Interviewer: The target is a DUF29 domain-containing protein from Cyanophyceae, possibly just one domain of it: MYELFELRKCIEAQDYQKALQIVDELEEMSLEDKLNKISSYLLILLTHLIKEQAEGKLTNSWRYSINNSVFQINKINKRRKAGGYYAKKTEVVEMIEEVFDLAVEKASLEAFGGSYNPEQLQKLIDRDSITAKAISLIEVS

The starting design is a 67-residue minibinder: SRVEAALDRELPGFSPGEQRYIRELIRGFRPLPESELLDLIPRLARIFEIYFPDDEEDRRRRAARNQ

Predicted complex (target, then binder):
């Protein structure tokens, strides 16, 4: 890894400002794929929580989608070797807020056979309640 | 020391080689204040866990050998 080689060179040269900059760059690069995967599973989770609340039912297929999405988010977000989490609670809340409108759009294509547009579907759900439910299912502190 | 306690907390689960590499990086940063060393330890551990999973490290070693 080129960045690890440069990190070691900066430390040997006692250029700690540049060395810390390289650590920042490595941290940003290392997290991008994990956070993108978490965001994708959050979209699936929210879509099904929206459908559940709007239709007032929970099919076995939707239950599986919810359970699997929660399982995958917790698995991806939990640090295996060092302990703790890659995305903390505030970051997960921000990610939910970023994808929520897309989740409503996706749910509108599926709920009630696709008969509602996103604006109509939003009137059938409580955004704050769904967000709180999603957070309660995810292992994050 | 607090730095050693943090290393003992963060490094279990890493291979001996990975643990040694992270400890060497932290040692190289030693002129920095203790608070900065304590901040770096979990950040370096996270970087290594993502970039050097056990399977990925094995693939890299094999690729290097075949050159």
């Amino acid at each position: 890894m080129y960045e690890l080689f440069e990190l070691r060179k900066c430390i040997e040269a006692q250029d700690y400002q540049k060395a810390l900059q390289i650590v920042d760059e490595l941290e940003e690069m290392s997290l991008e794929d994990k956070l993108n995967k978490i965001s994708s599973y959050l979209l699936i989770l929210l879509t099904h929580l929206i459908k559940e609340q709007a239709e007032g039912k929970l099919t076995n297929s939707w239950r599986y989608s919810i359970n699997n999405s929660v399982f995958q988010i917790n698995k991806i977000n939990k640090r295996r070797k060092a302990g703790g989490y890659y995305a903390k609670k505030t970051e997960v809340v921000e990610m939910i807020e970023e994808v929520f409108d897309l989740a409503v759009e996706k749910a509108s294509l599926e709920a009630f056979g696709g008969s509602y547009n996103p604006e109509q579907l939003q009137k059938l759900i409580d955004r704050d309640s769904i967000t709180a439910k999603a957070i309660s299912l995810i292992e994050v502190s | 020391s607090r730095v050693e306690a943090a290393l003992d907390r963060e490094l279990p689960g890493f291979s001996p080689g990975e643990q040694r590499y992270i400890r060497e990086l932290i040692r190289g940063f030693r002129p920095l204040p203790e608070s900065e060393l304590l901040d770096l330890i979990p950040r370096l551990a996270r970087i290594f866990e993502i970039y050097f999973p056990d399977d990925e490290e094995d693939r890299r070693r094999r690729a290097a050998r075949n050159q």

How does it sit?

Designer: Every structure and outcome here comes from prediction, with nothing measured. The binder's second and third helices cover a hydrophobic stretch of the target that includes L4, L7, I11, Y16, L20 and V23. Binder R43 and R46 pair with acidic residues alongside it, while binder F14 and E49 meet the target loop around R80 and K81.

Interviewer: What does L44R do in the first round?

Designer: It is predicted to diminish binding sharply. The leucine, on the binder's third helix, rests against target V23, and with arginine there is no reliable docked arrangement. A long, charged side chain is probably hard to bury against that nonpolar surface.

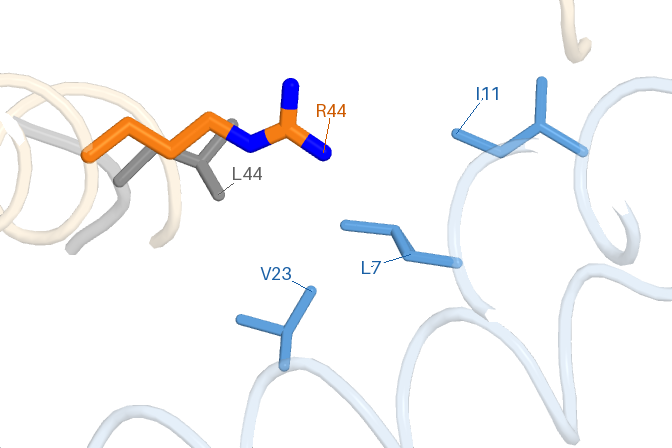
L44R laid onto the earlier design's pose near target L7, I11 and V23, with the old side chain gray, the new one orange and target residues blue. Dashes in these pictures mark polar contacts in a single prediction; the discussion ignores those that don't recur across predictions.

Interviewer: And Y21K, on the second helix?

Designer: Predicted binding is about the same. The tyrosine lies against target L4, while lysine finds no lasting partner, so that contact seems dispensable. The baseline, our best design so far, stays as it is.

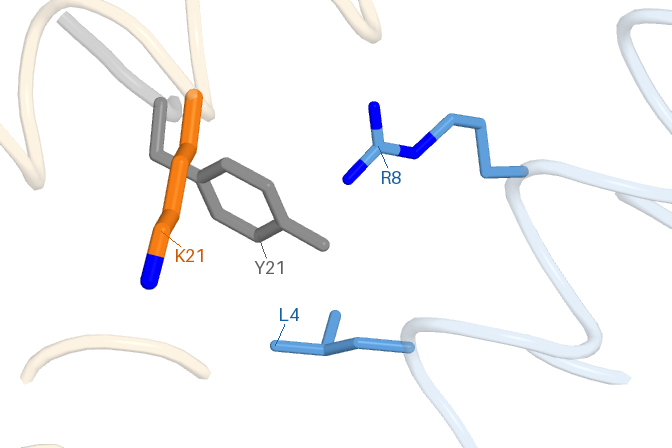
Y21K with target L4 and R8.

Interviewer: What about E49D, on the third helix?

Designer: It ranks better and becomes the baseline. Aspartate keeps the glutamate's hydrogen bonds to target Y86 and to the backbone of R80 and K81. It gives up the salt bridge to R80 in this model, but the binder's own backbone now bonds to that residue. The shorter acid may let the helix settle closer to the loop.

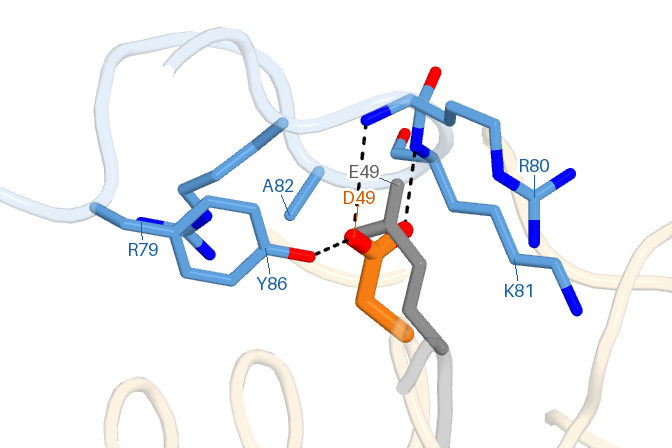
E49D with target R79, R80, K81, A82 and Y86.

Interviewer: How does its neighbor take I50Y?

Designer: That is predicted to strengthen binding, and it carries forward. Isoleucine contacts target S30, L31, K34 and Y86; tyrosine lies along S30, D33 and K34 and hydrogen-bonds to D33. A ring with a polar tip plausibly suits this rather polar patch. Nearby, binder D49 loses its bond to target Y86 but reaches A82.

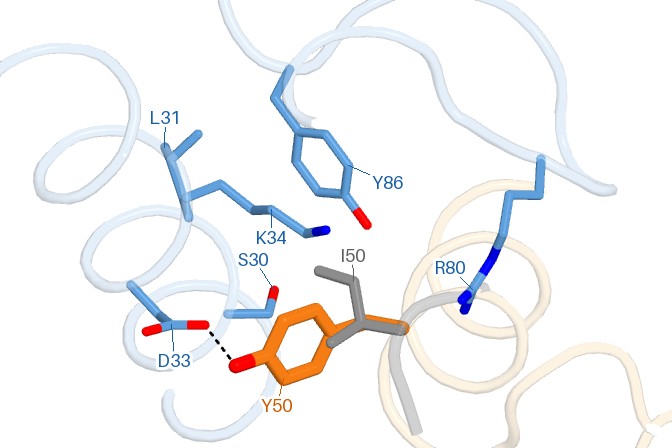
I50Y with target S30, L31, D33, K34, R80 and Y86.

Interviewer: What comes of P12A, on the first helix?

Designer: It is predicted to boost binding greatly, so it joins E49D and I50Y in the baseline. Neither residue holds a contact with the target, so the effect looks indirect. Alanine suits a helix better than proline and may reposition the loop that follows. Binder E18 and D49 gain contacts with target K81 and R79, while binder L25 and F52 leave target L7 and L4.

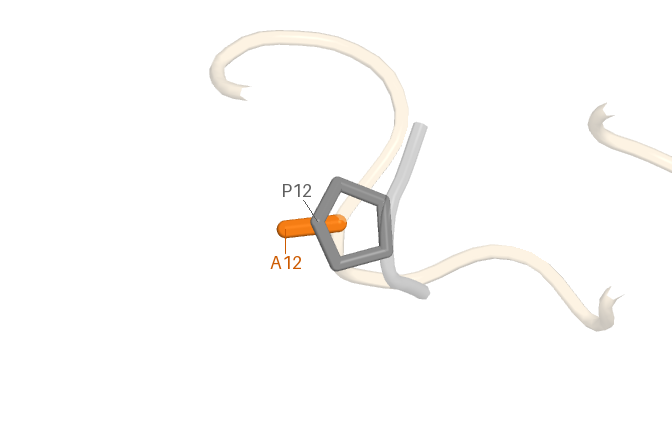
P12A, with no target residue close enough to be drawn.

Interviewer: Back at position 21, what does Y21D do?

Designer: It is predicted to be harmless, with no gain worth keeping. In this baseline the tyrosine leans on target R8, which aspartate only grazes. With both charges tolerated, the position appears to contribute little.

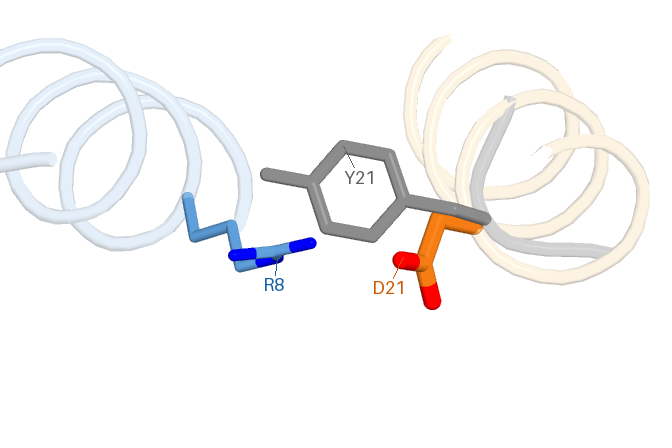
Y21D with target R8.

Interviewer: And Y51T, at the end of the third helix?

Designer: Predicted binding is much weaker. The tyrosine fits against target M1, L26 and S30 and hydrogen-bonds to the L26 backbone. Threonine only brushes S30, and the binder shifts, with its F14 moving from target K81 and A82 to R80. Threonine is probably too small to fill the space.

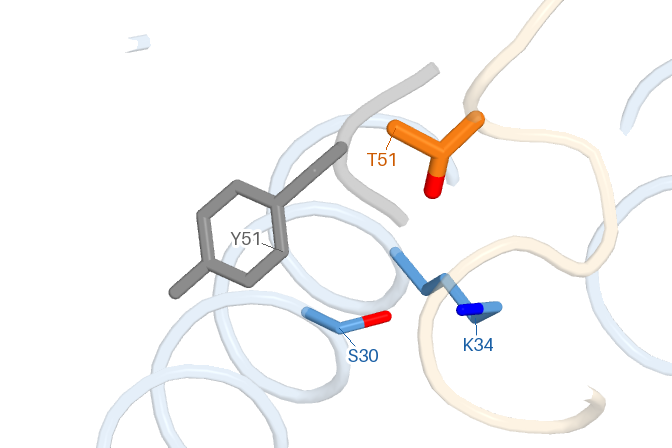
Y51T with target S30 and K34, the old binder laid onto the new pose.

Interviewer: What about E36D, earlier in that helix?

Designer: The ranking is essentially unchanged, and the baseline stands. Glutamate hardly reaches target L20, and aspartate makes no consistent contact, so there seems little to lose at this edge.

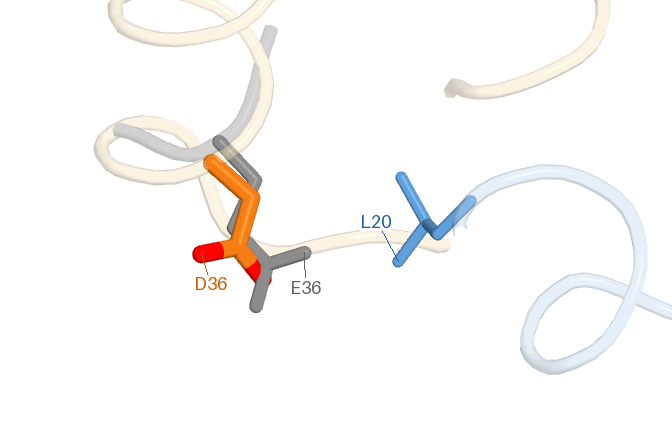
E36D with target L20.

Interviewer: How does F14L fare, in the loop after the first helix?

Designer: It ranks far worse. Phenylalanine lies against target K81 and A82, and leucine holds neither. Being hydrophobic is apparently insufficient; a broad, flat ring may be needed to cover the lysine's carbon chain.

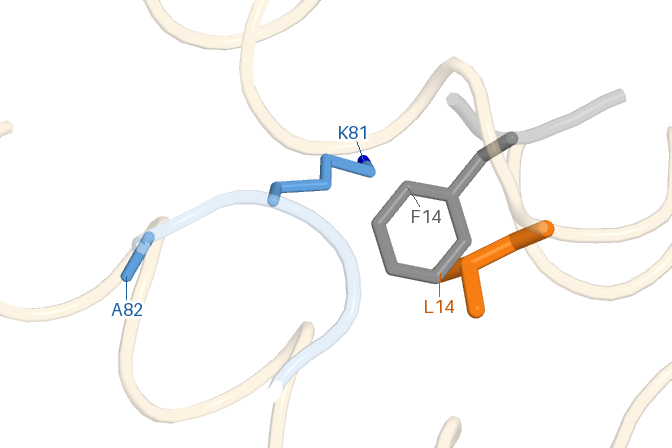
F14L with target K81 and A82.

Interviewer: What happens with D49N?

Designer: It is predicted to be very harmful. By now the aspartate nestles against target R79 through A82, hydrogen-bonding to the backbone of R80, K81 and A82 and forming a salt bridge with R80. With asparagine, the model cannot place the binder with confidence. The shapes are similar and glutamate also docks, which points to the negative charge as what this basic loop needs.

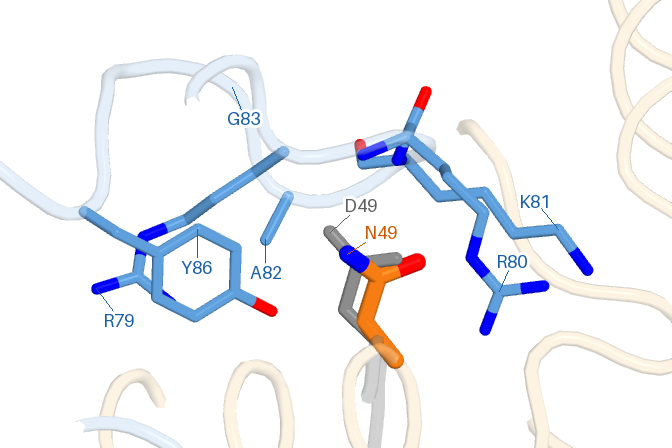
D49N laid onto the earlier design's pose, with target R79, R80, K81, A82, G83 and Y86.

Interviewer: And F29Y, on the second helix?

Designer: That edit is predicted to weaken binding severely. Both rings sit among target I11, Y16, A19 and L20, so the contacts don't explain the drop. One possibility is that burying a hydroxyl in this hydrophobic pocket costs it its hydrogen bonds to water.

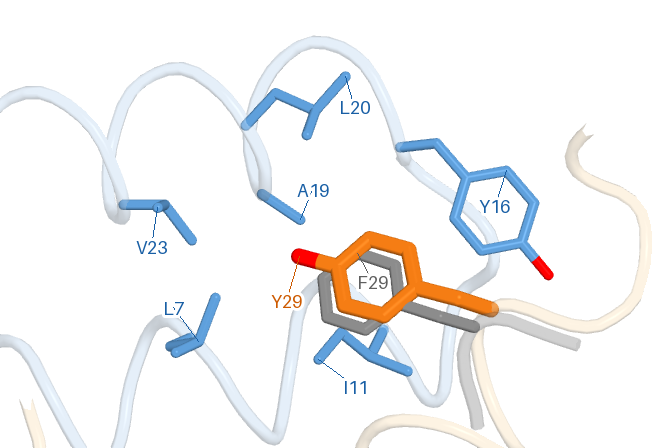
F29Y with target L7, I11, Y16, A19, L20 and V23.

Interviewer: What does F14W do?

Designer: Predicted binding holds level. Tryptophan covers target K81 and A82 as phenylalanine does, which fits the idea that a ring matters here. The extra size brings no evident benefit, so phenylalanine stays.

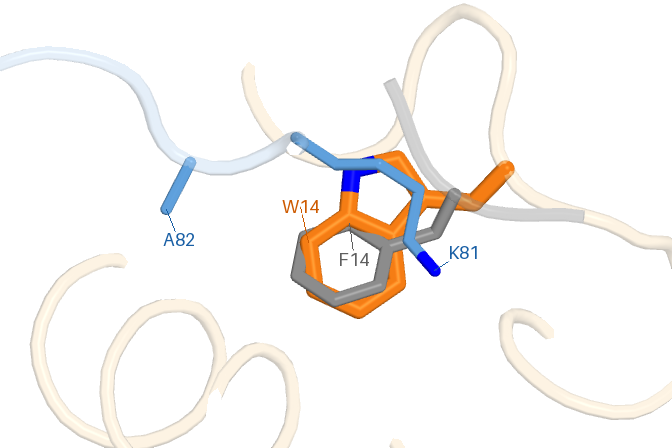
F14W with target K81 and A82.

Interviewer: And F14Y?

Designer: It ranks about even with the baseline and isn't adopted. Tyrosine keeps target K81 while letting go of A82. The binder's E18 loses its packing against K81 with leucine, tryptophan and tyrosine alike, so the ring's own contact with K81 better explains why the aromatics hold up.

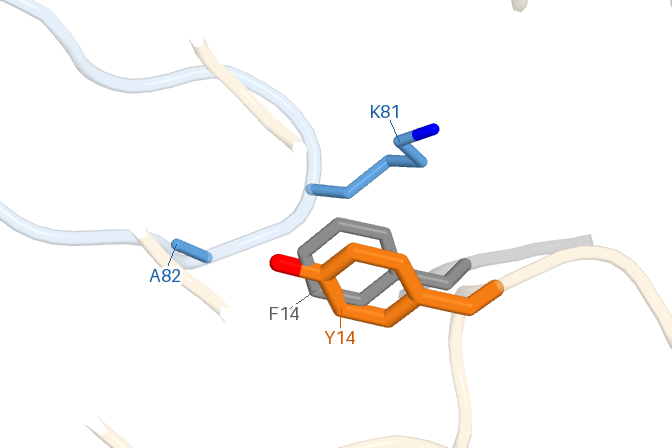
F14Y with target K81 and A82.

Interviewer: What about I47Y, in the third helix?

Designer: It is predicted to diminish binding heavily. Isoleucine fits against target V23, L26 and E27, whereas tyrosine keeps L26 but reaches toward L4 and S30. Binder D49 also loses contacts with target R80. The bulkier ring probably disturbs how the helix seats.

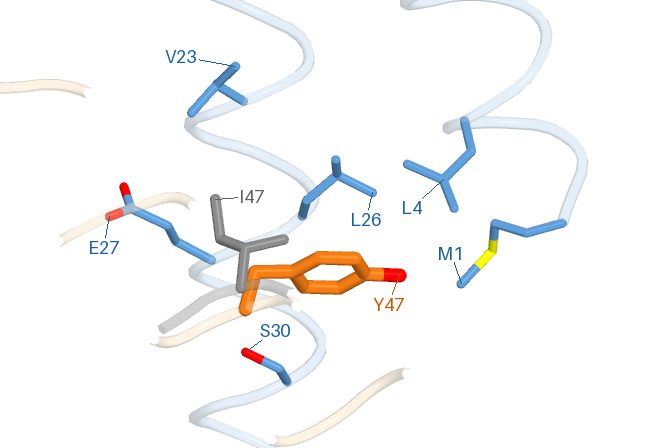
I47Y with target M1, L4, V23, L26, E27 and S30.

Interviewer: How does R43I come out?

Designer: It ranks worse. This third-helix arginine forms salt bridges with target D24 and E27, while isoleucine only skims V23 and E27. Losing the charge pairing is the likely cost, with little hydrophobic contact in return.

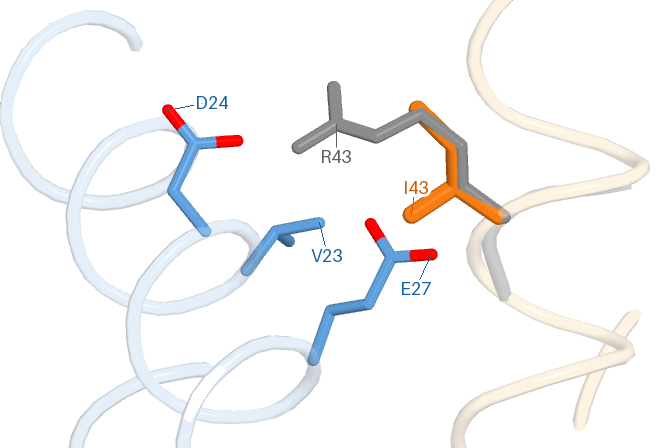
R43I with target V23, D24 and E27.

Interviewer: And Y51F?

Designer: It is predicted to be harmless, though no improvement, so tyrosine remains. Phenylalanine keeps target M1 and L26 and adds L4, giving up S30 and the backbone hydrogen bond. Set beside the threonine result, this suggests the ring matters more than the hydroxyl.

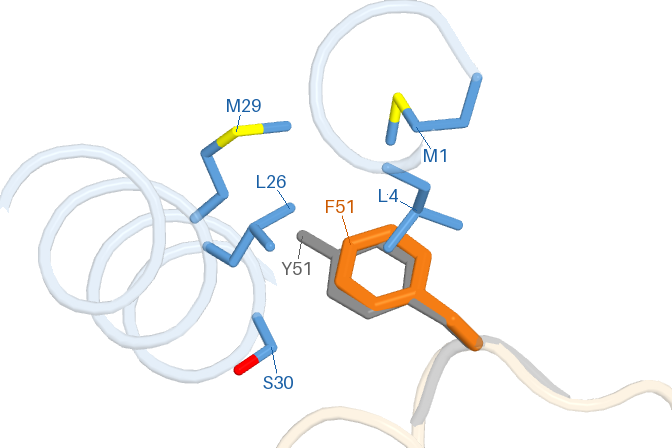
Y51F with target M1, L4, L26, M29 and S30.

Interviewer: Which design comes out best overall?

Designer: The one carrying P12A/E49D/I50Y, which ranks far better than the start and has a confidently predicted interface: SRVEAALDRELAGFSPGEQRYIRELIRGFRPLPESELLDLIPRLARIFDYYFPDDEEDRRRRAARNQ

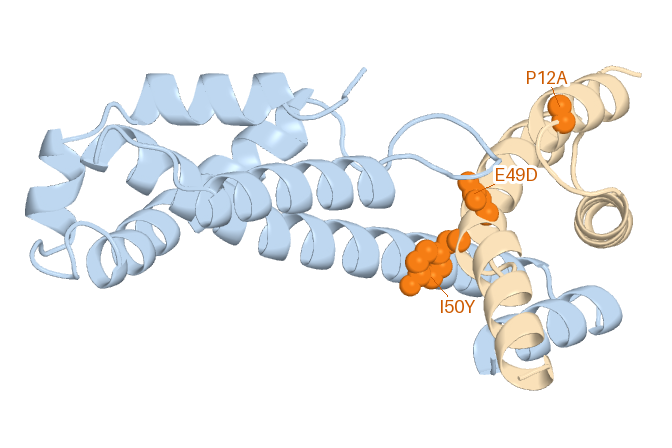
The whole final complex, with the target pale blue, the binder pale orange and the side chains that differ from the start as orange spheres.

Interviewer: So what does this target want from a binder?

Designer: The predictions favor a snug hydrophobic center: binder F29 among target I11, Y16, A19 and L20, with binder L44 and I47 against target V23. An aromatic ring at binder position 51 serves target M1 and L26.

Around that center, they favor matched polar groups: binder R43 facing target D24 and E27, binder Y50 bonding to target D33, and an acid, preferably aspartate, at position 49 for the target's R79 to A82 loop. That loop also suits an aromatic residue at binder position 14. Away from the interface, alanine is preferred to proline at 12, while positions 21 and 36 tolerate the changes tried.

In the binder, the predictions argue against arginine at 44, tyrosine at 29 or 47, removing the charge at 43 or 49, and giving up the ring at 14 or 51.